Substitutions in a minibinder against NatR

The target is the transcriptional regulatory protein NatR from Bacillus subtilis.

Target sequence: MVKVGLVDDYRVDLEKLEAIVSRMQDVEIVFSTDSAKEAYRRVKNGDIDLLLADIEMPHMSGYELADLIKSHSLDVDVIFVTGHGGYAVHAFDLNVHDYIMKPYYADRLAASFDRYLKKKTETSLNGRILIKQKSEMHVLQKKDIIFAERTGRSTTIVTTAEEVQTYQTLNDIKGDLPEKDFLRSHRSFIINIHYIKHFSAYTKHSFTVSFEGTSKKAMITKQQLDYFQNYYF

Starting binder sequence: SLEKVTEEQFAALMSDVLGFLFGYQDAADARGPGGDVPLPAERARFKELLGRMQENIKKDITKEERAALQYLAVVFEKILALN

The predicted pose of the binder on its target:
Amino acid sequence: MVKVGLVDDYRVDLEKLEAIVSRMQDVEIVFSTDSAKEAYRRVKNGDIDLLLADIEMPHMSGYELADLIKSHSLDVDVIFVTGHGGYAVHAFDLNVHDYIMKPYYADRLAASFDRYLKKKTETSLNGRILIKQKSEMHVLQKKDIIFAERTGRSTTIVTTAEEVQTYQTLNDIKGDLPEKDFLRSHRSFIINIHYIKHFSAYTKHSFTVSFEGTSKKAMITKQQLDYFQNYYF
Amino acid sequence: SLEKVTEEQFAALMSDVLGFLFGYQDAADARGPGGDVPLPAERARFKELLGRMQENIKKDITKEERAALQYLAVVFEKILALN
Repeated sequence: MVKVGLVDDYRVDLEKLEAIVSRMQDVEIVFSTDSAKEAYRRVKNGDIDLLLADIEMPHMSGYELADLIKSHSLDVDVIFVTGHGGYAVHAFDLNVHDYIMKPYYADRLAASFDRYLKKKTETSLNGRILIKQKSEMHVLQKKDIIFAERTGRSTTIVTTAEEVQTYQTLNDIKGDLPEKDFLRSHRSFIINIHYIKHFSAYTKHSFTVSFEGTSKKAMITKQQLDYFQNYYF
Repeated sequence: SLEKVTEEQFAALMSDVLGFLFGYQDAADARGPGGDVPLPAERARFKELLGRMQENIKKDITKEERAALQYLAVVFEKILALN
């Protein structure tokens, strides 16, 4: 359930936004206000995940509001919904989630929300993944997955407690795992970086990977090892 | 005389440009270090949208609209220069 705040000083535009957002699944409107000052107070004291804000508002612009959110390290993403195009570059530099020009169709806003929800789902290591098998689906905690290996037409997923086999490809499985926590280390392997124990030379261009939690090993290419060193160290 | 651009035409262009740019930002972030180097499909789309912006900068648009397109064109050029 995504908790959303709405702010726009023009009531007609705010009502349009309310109508579109209220029809979305897995979304709750926590506040809807025509005052940027009230929105900031609610963001600071309220429990919202996402703020939809117009930029041109009296006393405090939506840009100033988003800048305050960032400077105070509040865990709130922003979508600008505005008739003004001049802030688009600044909004991009401020790392807001989206910038939507008025007039807009509901599908533009829906697409922005779909992307937000997908991003939140894909970045969660604390979530679960469904692994498809012939006669059943197996539920795994993403954080318990140590590595996955593709052998022929089968993929083996090694966890802290068990091994699970599936017909799903490594690409299928990778798409459901957080990219910051799982590395496609080799054409035949995906590894969880949090379980890596040692890298051992194997060929000129590859290394074996050992893990905390299993005696089984994976492989990493020299290229991917260089990438891992630059990204995580 | 310059070719006129309606508010609807400008808004449609901006919607395409901004929707792609912010989507690319999320995809680049998800890829990790070096992820800001655009993939071939992303690079093709950046080039297409850049061309549309450069075309519209030459048309009868407001000073503010032209400035917005000019700023975004610079951003696109910087991204396309990554390798």

All structures and outcomes here are computed rather than measured, and real binding may differ.

Step 1. Keep, cut, or indifferent: L to V at binder position 18, with D to T at position 29? Result: Cut; predicted binding is far worse. The binder's L18 lies against the target's A88 and Y99, whereas the shorter valine reaches only Y99. Position 29 loses a faint contact with target N95, and the binder shifts. Poorer hydrophobic filling is a plausible cause, though the two substitutions cannot be separated.

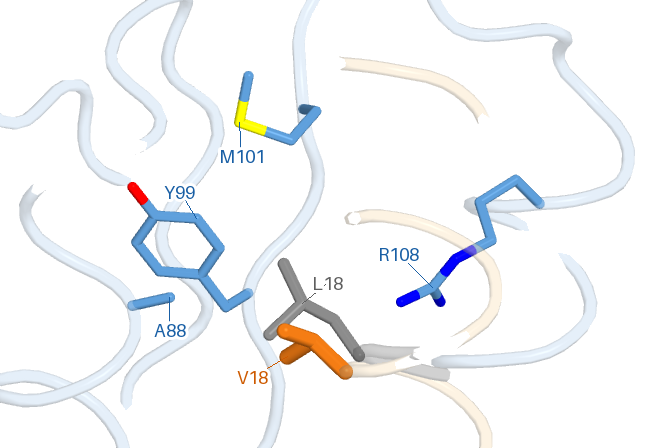
L to V at position 18 near target A88, Y99, M101 and R108, with the old side chain gray, the new one orange and target residues blue. The close-ups each come from a single predicted structure, whose polar contacts are dashed; only those that persist from model to model count as bonds in the text.

Step 2. Should we expect F to Y at position 22, with A to H at position 30, to leave binding intact or change it? Result: Change it, much for the worse, in the prediction. The binder's F22 nestles among target A91, F92, V96, D98 and Y99. Tyrosine hydrogen-bonds to the target's F92 backbone and meets H97 but loses A91, while binder H30 stays peripheral. The hydroxyl may fit this largely nonpolar site poorly, but it is not tested alone.

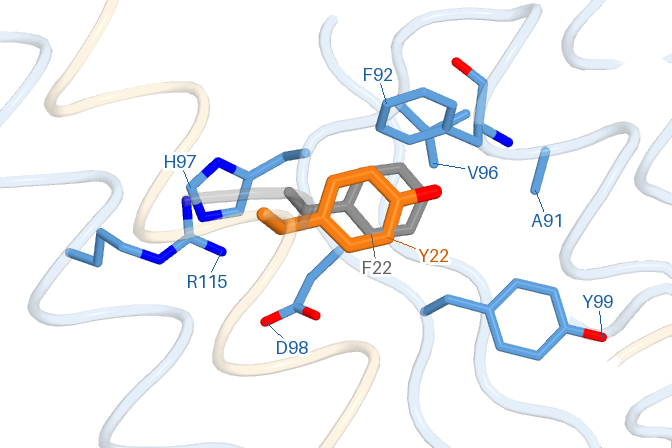
F to Y at position 22, among target residues including A91, F92, V96 and Y99.

Step 3. Up, down, or flat: binding after D to Q at position 26 and R to F at position 31? Result: Far down, as modelled. The binder can no longer be placed reliably, so its new contacts are unknown. In the incumbent, the best design so far, D26 forms salt bridges with target R115 and K119, while binder R31 only grazes target E179. Losing the negative charge is the likelier cause.

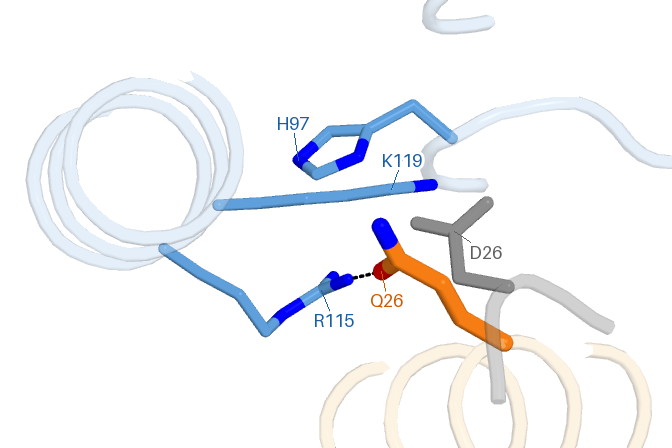
D to Q at position 26, with target H97, R115 and K119.

Step 4. Does E to I at position 7 improve binding? Result: No; predicted binding is about the same. The glutamate has no lasting partner, and isoleucine adds a contact with target P103. That extra nonpolar contact apparently counts for little, and the incumbent stays.

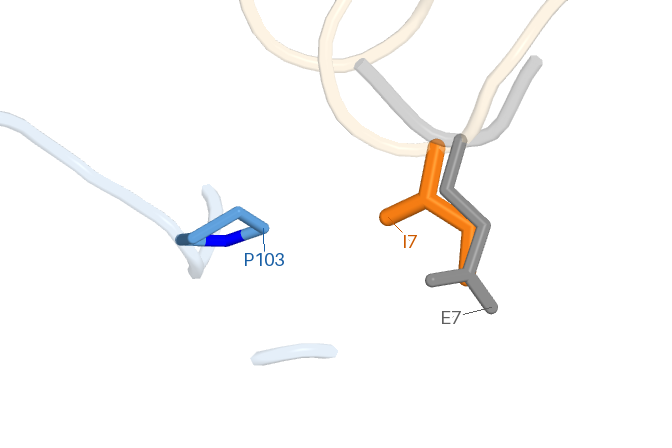
E to I at position 7, beside target P103.

Step 5. In your opinion, does A to R at position 30 push affinity up or down? Result: Neither, it seems from the prediction. Alanine only brushes target E179, whereas arginine forms a salt bridge with target E122. Hydrogen bonds elsewhere are gained with target Y105 and R108 and lost with R115 and N95, so the effects may cancel. Alanine stays.

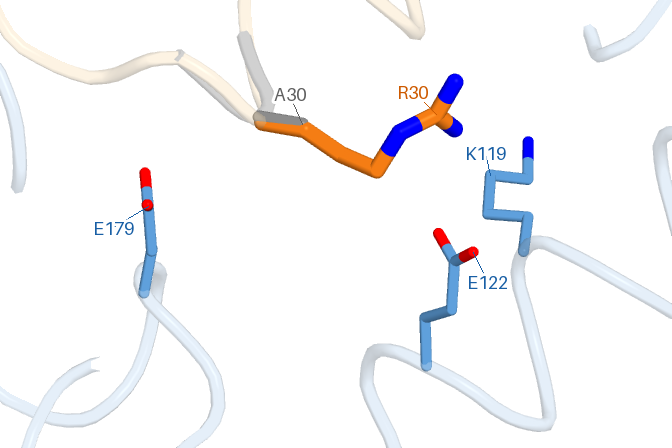
A to R at position 30 near target K119, E122 and E179, with the old binder laid onto the new pose.

Step 6. What is your call on R to K at position 45: keep, cut, or indifferent? Result: Indifferent; computed binding is flat. This position lies in the binder's second helix, where neither side chain steadily engages the target. Both carry a positive charge, which may further limit the effect, and the incumbent stands.

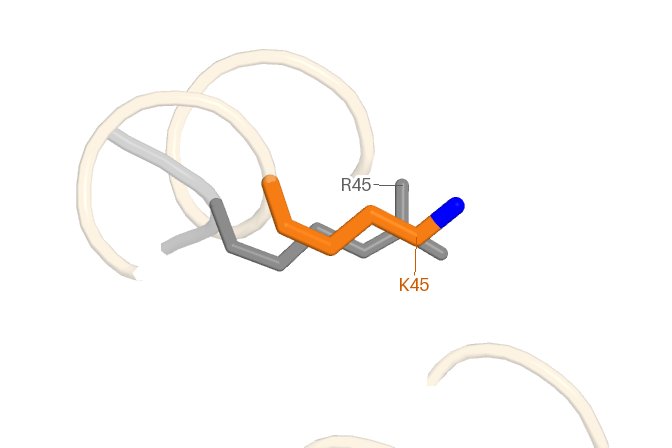
R to K at position 45, with no target residue close enough to draw.

Step 7. Will G to D at position 23 leave binding intact, or change it? Result: Change it; predicted binding falls sharply. Glycine sits just within reach of target R115, so an acid might look attractive, yet the variant has no dependable placement. A short carboxylate close to the helix may be hard to accommodate, but there are no new contacts to confirm this.

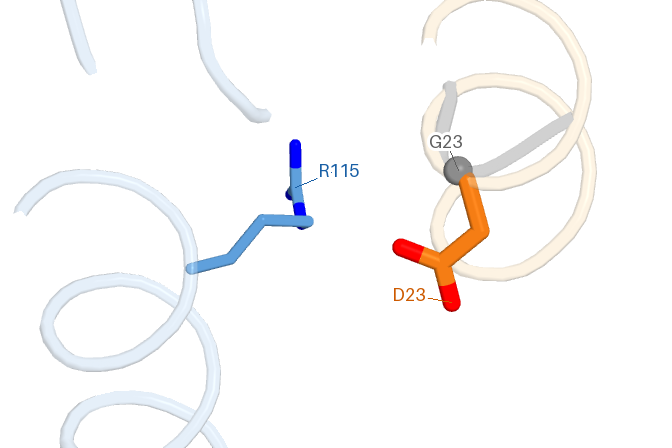
G to D at position 23 beside target R115, with the old binder laid onto the new pose.

Step 8. Is binding up, down, or flat after Q to R at position 25? Result: Up, in the prediction. Like glutamine, arginine rests against target F92 and hydrogen-bonds to target N95 and the V96 backbone. It also reaches the backbone of target H97. Its length and extra hydrogen-bond donors seem to outweigh the nearby positive charges of target R115 and K119. This variant becomes the incumbent.

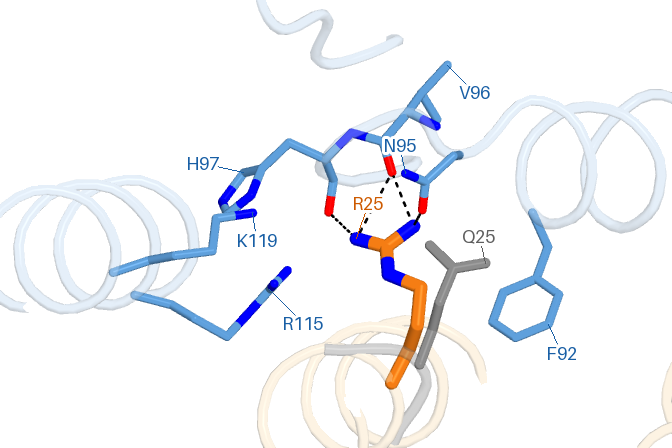
Q to R at position 25, with target F92, N95, V96, H97, R115 and K119.

Step 9. Is D to Q at position 29, with V to L at position 75, an improvement? Result: Yes, a large predicted improvement. Glutamine hydrogen-bonds to target N95, where the incumbent's aspartate has no stable contact. On the binder's third helix, leucine keeps valine's contact with target V89 and extends to F92. Longer reach plausibly helps at either position, though neither can claim the credit alone. Both substitutions carry forward.

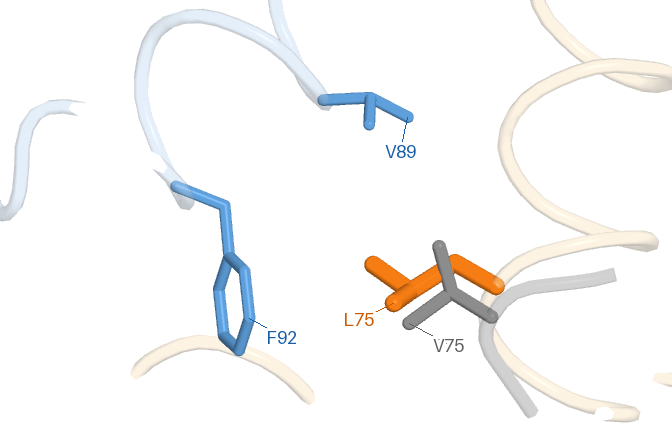
V to L at position 75, beside target V89 and F92.

Step 10. Which way would you say R to K at position 52, with N to Q at position 83, pushes affinity? Result: Neither way, as computed. Both substitutions are conservative, one in the binder's second helix and one at its end, and neither position holds a target contact before or after. Neither is retained.

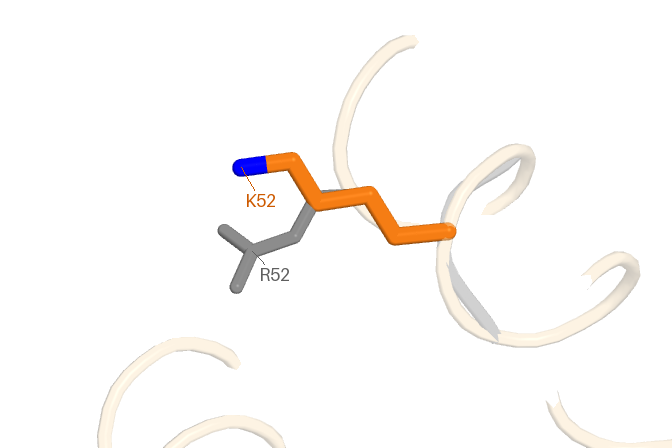
R to K at position 52, with the old binder laid onto the new pose and no target residue near enough to draw.

Step 11. Keep, cut, or indifferent: L to I at position 18? Result: Cut; predicted binding is slightly worse. Isoleucine preserves leucine's contacts with target A88 and Y99, but the binder's L72 loses touch with A88. With size unchanged, the small penalty may come from branching closer to the backbone.

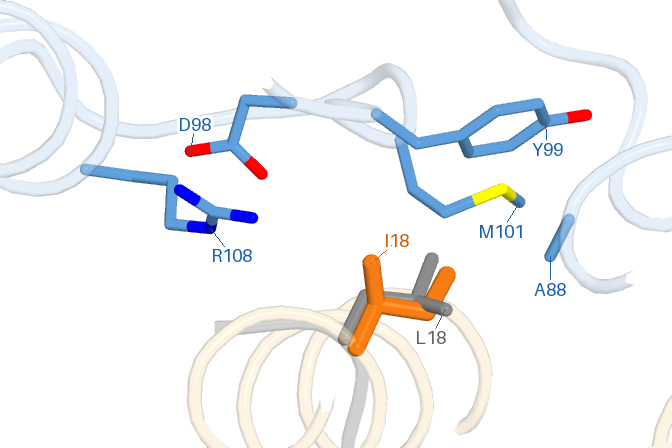
L to I at position 18, with target A88, D98, Y99, M101 and R108.

Step 12. Should we expect M to S at position 14 to preserve binding or change it? Result: Change it, for the worse, in the model. Methionine lies against target M101, which the small, polar serine scarcely reaches. The binder's L72 also loses target A88 and V89. A substantial nonpolar side chain seems useful here, and methionine stays.

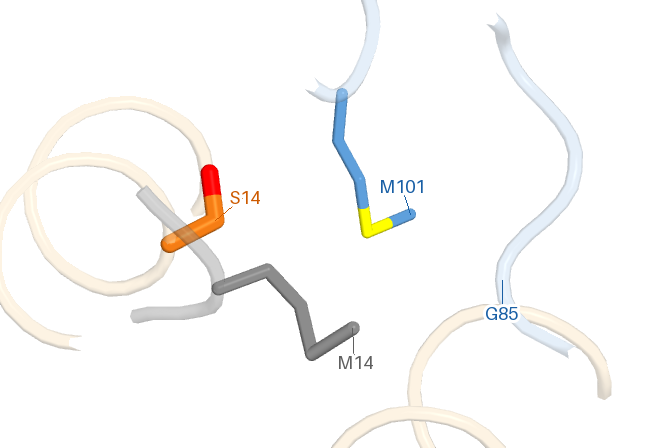
M to S at position 14, near target G85 and M101.

Step 13. Up, down, or flat: binding after E to L at position 7 and L to W at position 18? Result: Predicted binding is far down. Binder L7 settles against target P103, and W18 adds target F92 to A88 and Y99, but binder F22 loses target A91 and Y99. Since isoleucine is tolerated at position 7, crowding by tryptophan is the likelier explanation, although the pair cannot prove it.

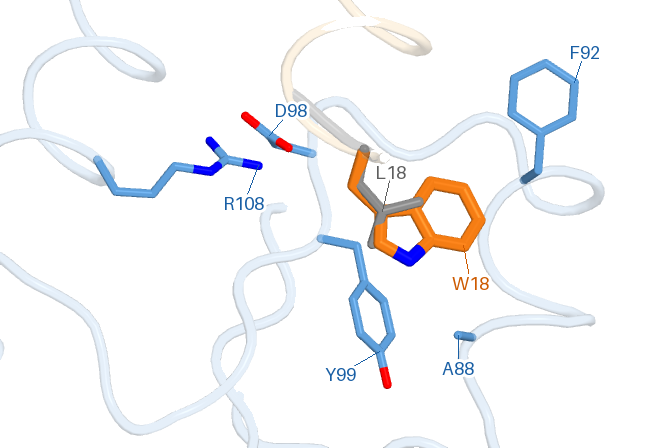
L to W at position 18 near target A88, F92 and Y99, with the old binder laid onto the new pose.

Step 14. Does S to Y at position 15 improve binding? Result: No, it is a predicted regression. Serine only skims target R108, while tyrosine leans on it and hydrogen-bonds to target D107. Meanwhile binder F22 loses target V96 and H97, so the bulky ring may win its contacts at the expense of the fit nearby.

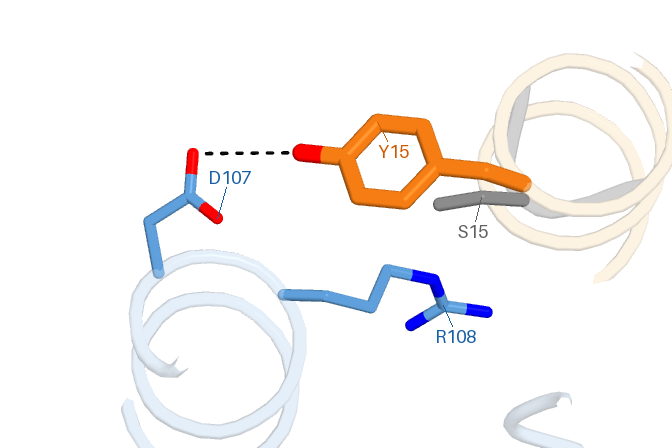
S to Y at position 15, beside target D107 and R108.

Step 15. In your view, does G to E at position 23 push affinity up or down? Result: Neither direction, the prediction suggests. Glutamate makes fuller contact with target R115 than glycine does, but binder R25 loses its hydrogen bond to the target's F92 backbone. Extra length may explain why glutamate is tolerated where aspartate is not, though the incumbent has also changed since step 7. Glycine stays.

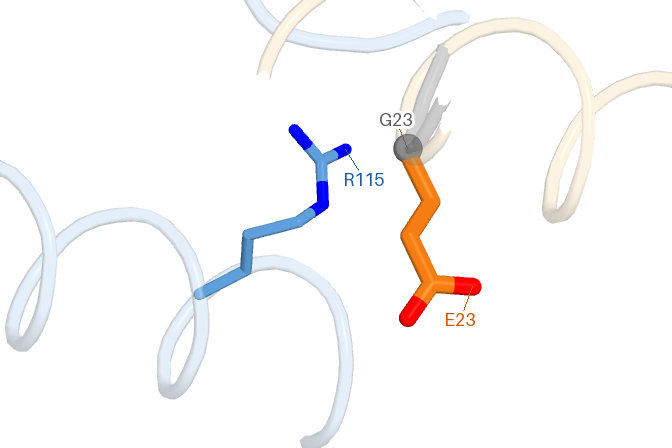
G to E at position 23 beside target R115, with the old binder laid onto the new pose.

Step 16. What is your call on S to N at position 15: keep, cut, or indifferent? Result: Keep; predicted binding improves. In place of serine's glancing contact with target R108, asparagine fits against target M101 and R108, hydrogen-bonding to R108 and to the M101 backbone. A compact amide appears to supply the reach that serine lacks without tyrosine's bulk. This variant becomes the incumbent.

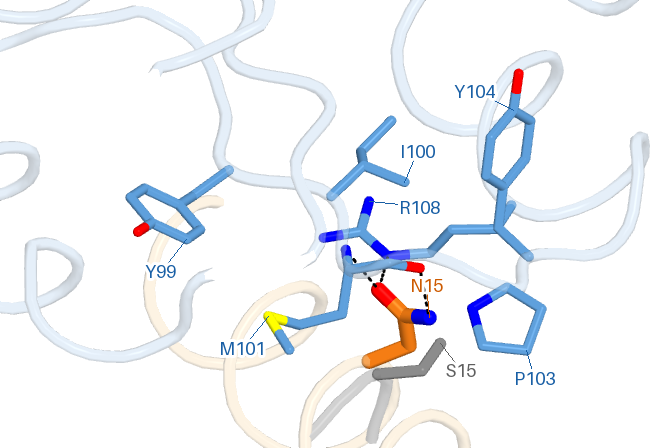
S to N at position 15, among target residues including M101, P103 and R108.

Step 17. Do L to M at position 21 and A to N at position 68 leave binding intact, or change it? Result: They leave predicted binding intact. Position 21 still meets target F92, and position 68 still meets target G85. The new side chains seem to do much the same work as the old, and neither is carried forward.

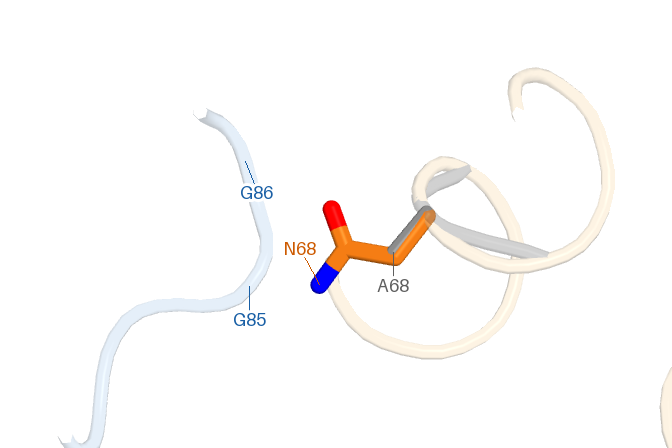
A to N at position 68 near target G85 and G86, with the old binder laid onto the new pose.

The best design overall comes from step 16 and is predicted to bind far better than the start, with a confidently modelled interface. It carries S to N at position 15, Q to R at position 25, D to Q at position 29 and V to L at position 75.

Final binder sequence: SLEKVTEEQFAALMNDVLGFLFGYRDAAQARGPGGDVPLPAERARFKELLGRMQENIKKDITKEERAALQYLAVLFEKILALN

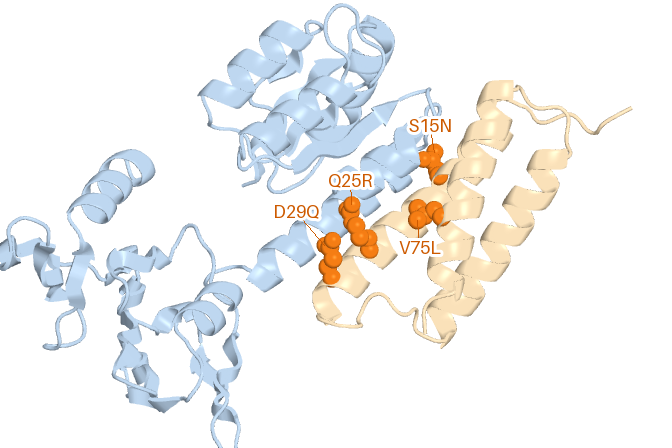
The whole final complex, with the target pale blue, the binder pale orange and the side chains that differ from the start as orange spheres.

What, then, does NatR want from a binder? The predictions favor a nonpolar face on the first helix: methionine at position 14 against target M101, leucine at 18 against target A88 and Y99, leucine or methionine at 21 against target F92, and phenylalanine at 22 among target A91, F92, V96 and Y99. Leucines at 72 and 75 on the third helix extend that face over target A88, V89 and F92.

Around it, they favor polar side chains of suitable reach: asparagine at 15 for target R108 and the M101 backbone, arginine at 25 and glutamine at 29 around target N95, and aspartate at 26 for target R115 and K119. They disfavor serine at 14, tyrosine at 15, aspartate at 23 and, mildly, isoleucine at 18. Valine or tryptophan at 18, tyrosine at 22 and loss of the charge at 26 also look worth avoiding, although those warnings, like the preferences at 29 and 75, rest on paired substitutions.